# Fitting a minibinder to a Mucorales cyclin domain

The surface this binder covers, on a cyclin N-terminal domain-containing protein from Mucorales, is a patch of hydrophobic helical side chains bordered by a largely polar loop and several charged residues. The binder is a helical miniprotein of 75 residues. Every structure and binding effect here is predicted by computer, not measured.

Target sequence: MMMVTETTSPTLTFRSSPEPLLSYMVSNIDDLVQCSKERRYYQHMLLPELPIFIKLVYQKCRLTPTVLVIGLIYLERLKRNLPDQAQGEYDTPYKLFLAAMIVATKYIEDYASHAVSIYRIVSPLYTSRELNEMERSFLGVLKFDLYVDISEMDKFVEEHQESLELELMSMV

Starting binder: SESNREFLRDLVREIRRLMRDYPGDEESYRRLERAVYLLEFFLVFAKPPGPGDEELLREMKRVAREGEEFLRRNR

Structure prediction before any mutation:
Amino acid sequence: MMMVTETTSPTLTFRSSPEPLLSYMVSNIDDLVQCSKERRYYQHMLLPELPIFIKLVYQKCRLTPTVLVIGLIYLERLKRNLPDQAQGEYDTPYKLFLAAMIVATKYIEDYASHAVSIYRIVSPLYTSRELNEMERSFLGVLKFDLYVDISEMDKFVEEHQESLELELMSMV
Amino acid sequence: SESNREFLRDLVREIRRLMRDYPGDEESYRRLERAVYLLEFFLVFAKPPGPGDEELLREMKRVAREGEEFLRRNR
């Protein structure tokens, strides 16, 4: 029997639309921390609505469904390390999304360069120093536990495949 | 509201206690390190609510700086 090292690497794709997964990301983040609803200017511009912001970063940074799902897994791990009913500020959801995407992008093979794209796209709102602080403290709370094995990915897909319109493929 | 405020006061006190009573072993170092990271997480992502919490915020910033320095010295 021949051993093939590449046949066990599943790839997530969208069946028809990214919108269900993006909407789930919004709701997951909204449930993570109770946050102020009062809008504020950040670096001389008004933050767009969270769904619009997430979609913009997704599109401009060419995030993949795999990166989004790994980010969601990291956010769930983060929640386990936070006090119940933690409270945030208006922009806490935006920061959590960015930190999760930066960490997921950097620590997944072949996507480290996309973290630079995130920095560039959001630079009118957050400085590189602020993004580095977000990354460092996010990693610190996760205790640098970033490994996501195949069983965790499979479990997520089994639970959400129909509702989020995800497809697991052996080759792209 | 009050859940973050009470938790953050407790966290500040715990970090101080961990530094004061530090026995120098790896487990104690990691416990202090995790507490400091958690305090910094709130400073970056979820500061205490508005007016009336300025003293708590100053204390959090001071203790985070002291904790980081302590960890560096004891590495």
């Amino acid at each position: 029997m021949m051993m093939v090292t590449e046949t066990t690497s599943p790839t997530l794709t969208f069946r028809s639309s990214p919108e269900p997964l993006l909407s789930y990301m919004v709701s997951n983040i909204d449930d993570l921390v109770q946050c102020s609803k009062e809008r504020r200017y950040y670096q001389h511009m008004l933050l767009p609505e969270l769904p619009i912001f997430i979609k913009l970063v997704y599109q401009k940074c060419r995030l993949t469904p795999t990166v989004l799902v790994i980010g969601l897994i990291y956010l769930e791990r983060l929640k386990r390390n936070l006090p119940d009913q933690a409270q945030g500020e208006y922009d806490t959801p935006y920061k959590l999304f960015l930190a999760a995407m930066i960490v997921a992008t950097k620590y997944i093979e072949d996507y480290a360069s996309h973290a630079v794209s995130i920095y560039r796209i959001v630079s009118p709102l957050y400085t590189s120093r602020e993004l580095n602080e977000m990354e460092r403290s996010f990693l610190g709370v996760l205790k640098f536990d970033l490994y996501v094995d195949i069983s965790e990915m499979d479990k997520f897909v089994e639970e959400h495949q129909e509702s989020l319109e995800l497809e697991l493929m052996s080759m792209v | 509201s009050e859940s973050n405020r009470e938790f953050l006061r407790d966290l500040v006190r715990e970090i101080r206690r961990l530094m004061r009573d530090y026995p120098g072993d790896e487990e104690s170092y990691r416990r202090l390190e995790r507490a400091v990271y958690l305090l910094e997480f709130f400073l970056v992502f979820a500061k205490p609510p508005g007016p009336g919490d300025e003293e708590l915020l100053r204390e959090m910033k001071r203790v985070a700086r002291e904790g980081e320095e302590f960890l560096r010295r004891n590495r």

Each mutant is built on the best design so far and compared with it. All mutations are in the binder.

## Helix 2 and the loop beyond it

Is E14R+R34D+A46P likely to gain or lose affinity? Binder Glu14 has no steady partner, Arg34 lies against the like-charged target Lys143, and Ala46 grazes target Gln87, Gly88 and Thr92.

It is predicted to lose affinity, and no reliable binding pose emerges. Proline may constrain the binder's loop, but the three mutations cannot be judged separately.

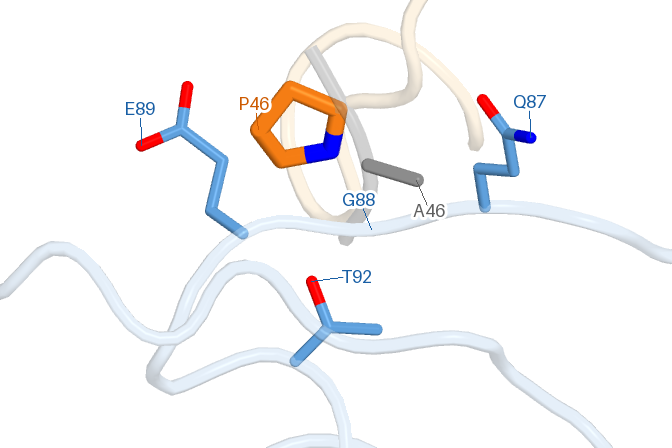
A46P near target Gln87, Gly88 and Thr92, with the old side chain gray, the new one orange and target residues blue. Only one of the repeated predictions is pictured each time, with dashes for its possible hydrogen bonds; only those that persist from model to model count as bonds in the text.

Binder Lys47, in that same loop, only brushes target Glu89. Is K47Q harmful or helpful?

Harmful, according to the prediction, and the binder's placement becomes uncertain. Opposite charges attract even without close contact, so the lysine may contribute more than its light touch suggests.

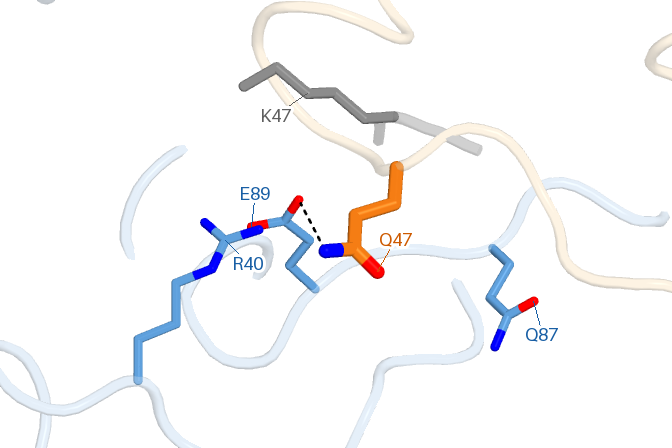
K47Q beside target Arg40, Gln87 and Glu89.

If we can afford only mutants that improve binding, does N4S+F42I+F45H qualify? Binder Asn4 hydrogen-bonds to the backbone of target Gln87, Phe42 rests on target Pro83 and Ala86, and Phe45 sits among target Lys95, Leu96, Ala99 and Met134.

It does not: predicted binding falls, with no dependable pose. A polar histidine may suit that greasy site poorly, though either companion mutation could also be responsible.

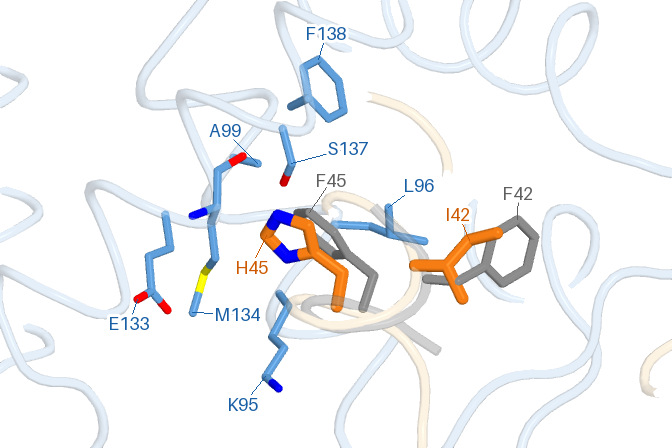
F45H and F42I laid onto the earlier pose, with target Lys95, Leu96, Met134 and Phe138.

What should we expect from N4D+F7Y+A46F? Binder Asn4 holds target Gln87, Phe7 leans on target Pro83, and Ala46 skims the target's loop.

Binding is expected to be weaker than for the best design so far. Without a trustworthy complex, contacts cannot tell us whether the new charge or the added bulk matters.

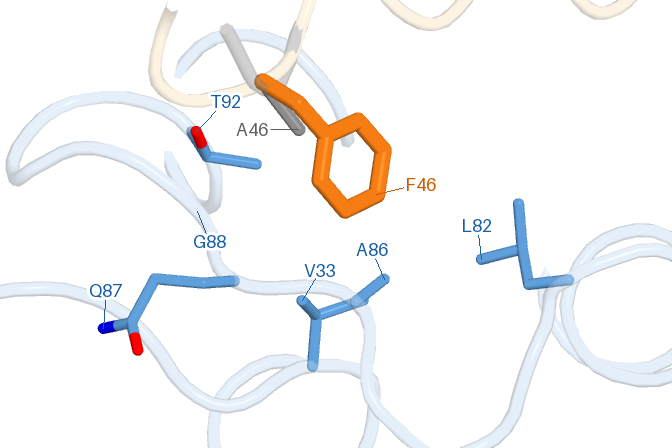
A46F amid target Val33, Ala86, Gln87 and Thr92.

Binder Val44 touches target Glu133 and Met134, and its backbone hydrogen-bonds to target Lys95. Briefly, what does V44Y do to binding?

It impairs predicted binding and leaves the pose unresolved. A plausible reading is that tyrosine is too large for this spot against the target's helix.

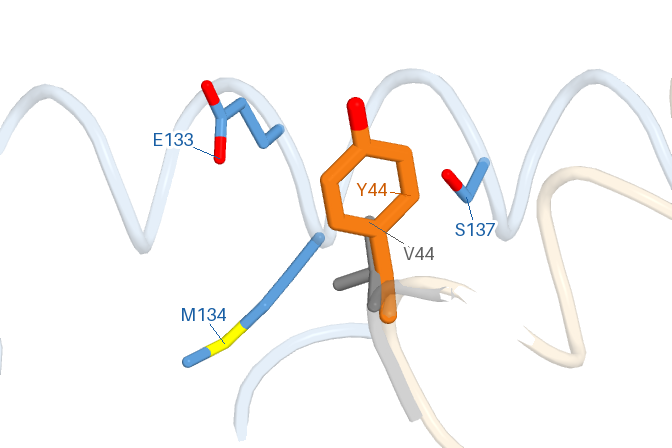
V44Y against target Glu133, Met134 and Ser137.

Is R34D+F41M+A46T a better binder, a worse one, or equivalent? Binder Arg34 adjoins target Lys143, Phe41 nestles among target Leu78, Leu82, Leu96 and Val141, and Ala46 hardly reaches the target.

A worse binder, as modelled, with no convincing placement. Flexible methionine may fill the hydrophobic site less well than a ring, but its effect is not isolated.

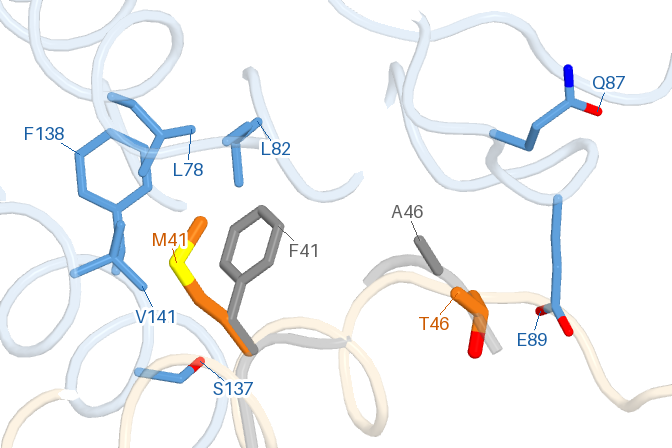
F41M and A46T laid onto the earlier pose, with target Leu78, Leu82, Gln87 and Val141.

Return to binder Val44, beside target Glu133 and Met134. Should V44D gain affinity or lose it?

The prediction is a loss, again without a settled pose. Aspartate would put a negative charge near target Glu133 and remove nonpolar contact with Met134. Together with the tyrosine result, this suggests a preference for something compact and hydrophobic.

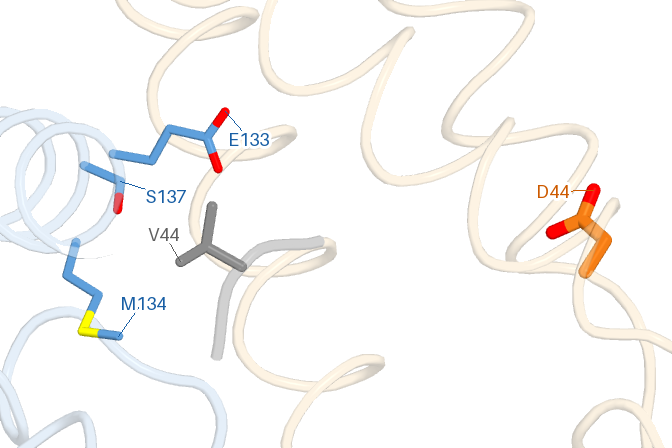
V44D laid onto the earlier pose, beside target Glu133, Met134 and Ser137.

Binder Ala46 makes only glancing contact with target Gln87, Gly88 and Thr92. Does A46L harm or help?

It helps greatly in the prediction, and this mutant becomes the best design so far. Leu46 lies against target Val33 and Gln87. Binder Lys47 gains a backbone-to-backbone hydrogen bond with target Gln87 and contact with Gly88, while binder Phe45 now reaches target Phe138. Leucine probably fills space that alanine leaves open, settling the two loops together. Proline, phenylalanine and threonine at this position all came with other mutations, so their own merits remain unknown.

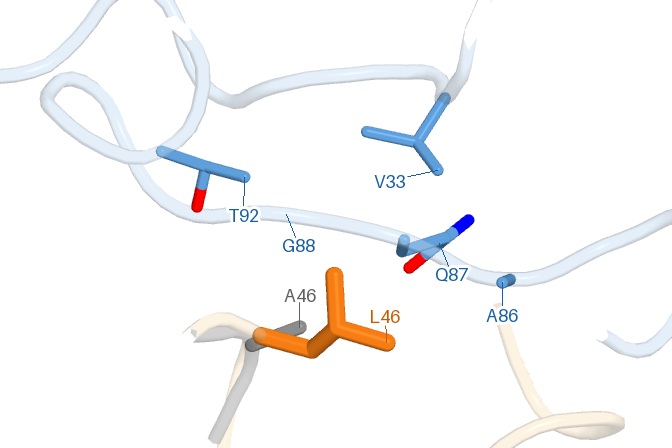
A46L among target Val33, Gln87, Gly88 and Thr92.

## The rim of the hydrophobic patch

With A46L carried forward, binder Tyr37 covers target Gly140 and Phe144. Would Y37K earn a place on a budget reserved for improvements?

No, computed binding goes down. Lys37 keeps the contact with target Gly140 but loses Phe144, although binder Val44 picks up target Ser137. A flat aromatic ring probably covers this edge better than a slender, charged chain.

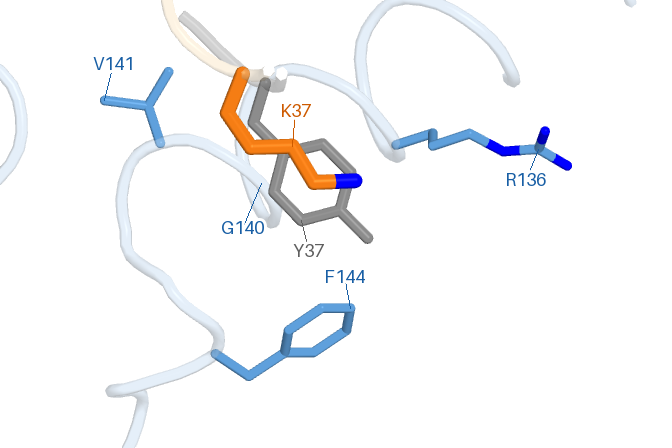
Y37K near target Arg136, Gly140 and Phe144.

Binder Phe42 now rests on target Pro83. How should F42M compare with the best design so far?

Its predicted binding is impaired. Met42 finds no lasting contact, binder Asn4 and Phe7 let go of target Gln87 and Pro83, and binder Arg16 comes near the like-charged target Arg136. The ring may therefore help position helix 1 as well as cover the proline.

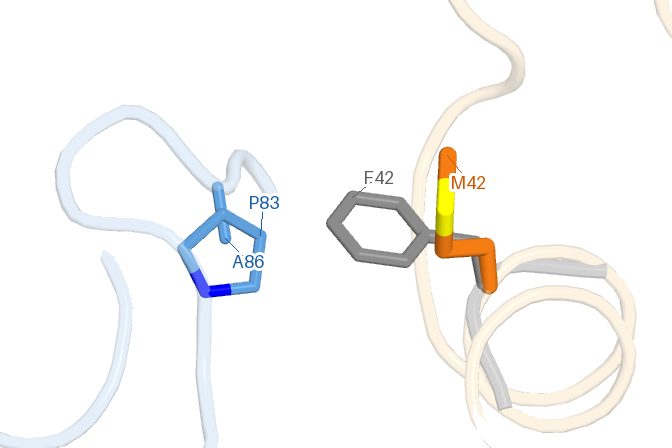
F42M beside target Pro83 and Ala86.

In short, what does L18I+R34F+E68R do to binding? Binder Leu18 has no regular target contact, Arg34 lies against target Lys143, and Glu68, in helix 3, forms a salt bridge with target Arg136.

It improves predicted binding greatly, and all three mutations join the best design so far. Phe34 contacts target Asn81, Val141 and Lys143, while neither Ile18 nor Arg68 steadily touches the target. Replacing a positive charge beside a lysine with a broad nonpolar ring may outweigh the lost salt bridge, but the credit belongs to the combination.

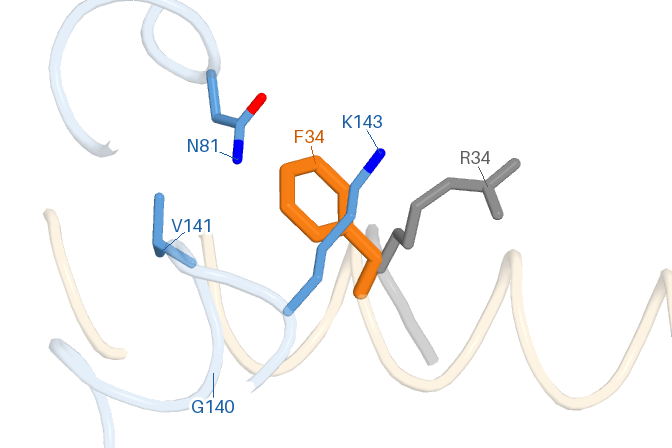
R34F among target Asn81, Val141 and Lys143.

With binder Phe34 spanning target Asn81, Val141 and Lys143, is F34L better, worse or equivalent?

Far worse, as computed. Leu34 retains target Asn81 and Lys143 but misses Val141, and binder Phe41 loses target Phe138. This single mutation shows that position 34 matters, and suggests that hydrophobicity without the ring's reach is not enough.

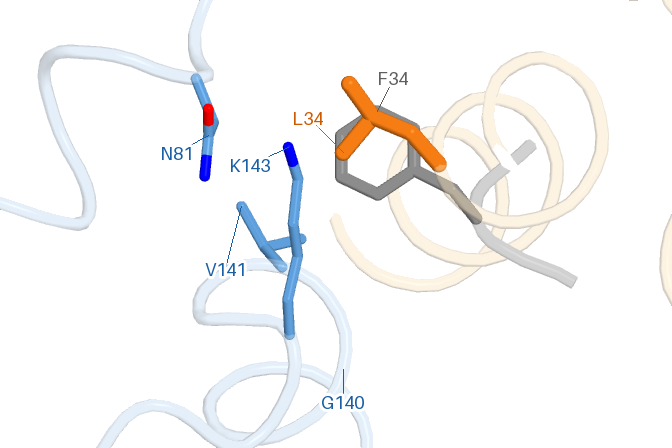
F34L among target Asn81, Val141 and Lys143.

## The centre of the patch and the adjoining loop

Binder Phe45 sits among target Lys95, Leu96, Ala99, Met134 and Phe138, with its backbone hydrogen-bonded to target Thr92. Is affinity likely to rise or fall with F45E?

It is predicted to fall sharply. The binder adopts a different pose, in which Glu45 hydrogen-bonds to target Gln59. Burying a carboxylate in the original hydrophobic site is presumably too costly.

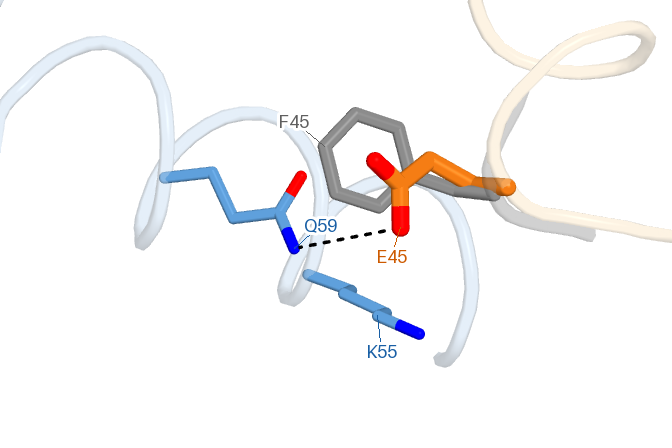
F45E near target Lys55 and Gln59, with the old binder laid onto the new pose.

Is F34D+E40V+L46V helpful or harmful? Binder Phe34 meets target Asn81, Val141 and Lys143, Glu40 brushes target Arg136 and Ser137, and Leu46 leans on target Gln87.

Very harmful, the prediction says, even though Asp34 forms a salt bridge with target Lys143. It gives up Asn81 and Val141, while Val40 only grazes target Ser137 and Val46 scarcely reaches the target's loop. Binder Phe42 gains target Ala86, but Phe41 loses target Ser137 and Phe138, and Lys47 loses its backbone bond to target Gln87. The charge pair apparently cannot make up for the combined losses.

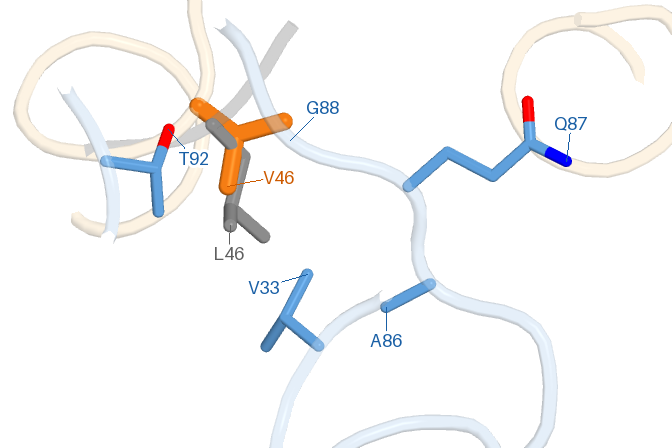
L46V near target Val33, Gln87, Gly88 and Thr92.

If only stronger binders are worth making, does N4T+F41W+L46Y make the cut? Binder Asn4 and Leu46 both engage target Gln87, while Phe41 fits among target Leu78, Leu82, Leu96, Ser137, Phe138 and Val141.

It does not: modelled binding drops steeply, and no credible pose remains. The larger rings may crowd the interface, and threonine may lose the asparagine's hydrogen bond, but these causes cannot be separated.

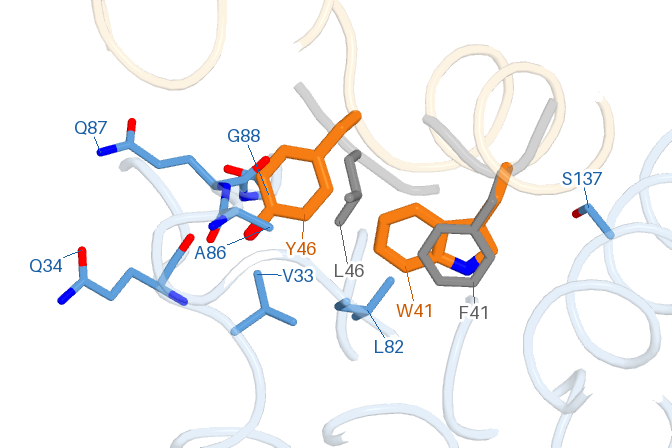
F41W and L46Y laid onto the earlier pose, with target Val33, Leu82, Gln87 and Ser137.

What is the expected outcome of F7W+F45M+L46R? Binder Phe7 touches target Pro83, Phe45 occupies the site around target Leu96 and Met134, and Leu46 meets target Gln87.

Predicted binding is severely impaired, and the binder cannot be placed with confidence. Losing the ring at 45 or adding charge at 46 could contribute, as could the bulk at 7, but there are no contacts to decide among them.

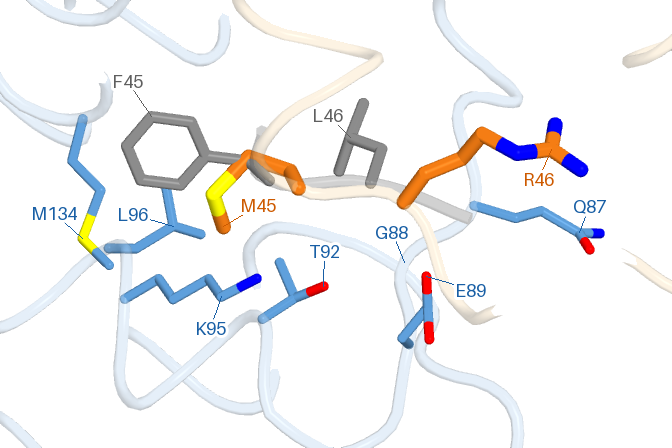
F45M and L46R laid onto the earlier pose, with target Gln87, Glu89, Leu96 and Met134.

## The whole interface

The best design overall is L18I+R34F+A46L+E68R. It is predicted to bind far better than the starting design, and its interface is modelled with confidence.

Final binder: SESNREFLRDLVREIRRIMRDYPGDEESYRRLEFAVYLLEFFLVFLKPPGPGDEELLREMKRVAREGREFLRRNR

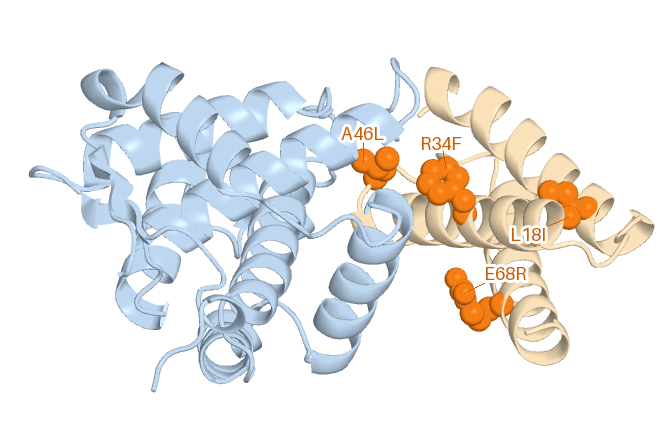
The final complex, with the target pale blue, the binder pale orange and the side chains of L18I+R34F+A46L+E68R as orange spheres.

So what does this target want? The predictions favor an aromatic face on binder helix 2. Phe41 and Phe45 cover the hydrophobic centre around target Leu96 and Phe138. At the rim, binder Phe34 reaches target Val141, Tyr37 covers target Gly140 and Phe144, and Phe42 rests on target Pro83. They also favor compact valine at binder position 44, leucine at 46 and lysine at 47, with the backbone of Lys47 and the side chain of Asn4 hydrogen-bonding to target Gln87.

The same predictions argue against negative charge at 44 or 45, a bulky ring at 44, removing the charge at 47, and trading the rim's aromatic rings for slimmer side chains. On this surface, they tend to favor well-fitted nonpolar contact over a salt bridge gained at its expense.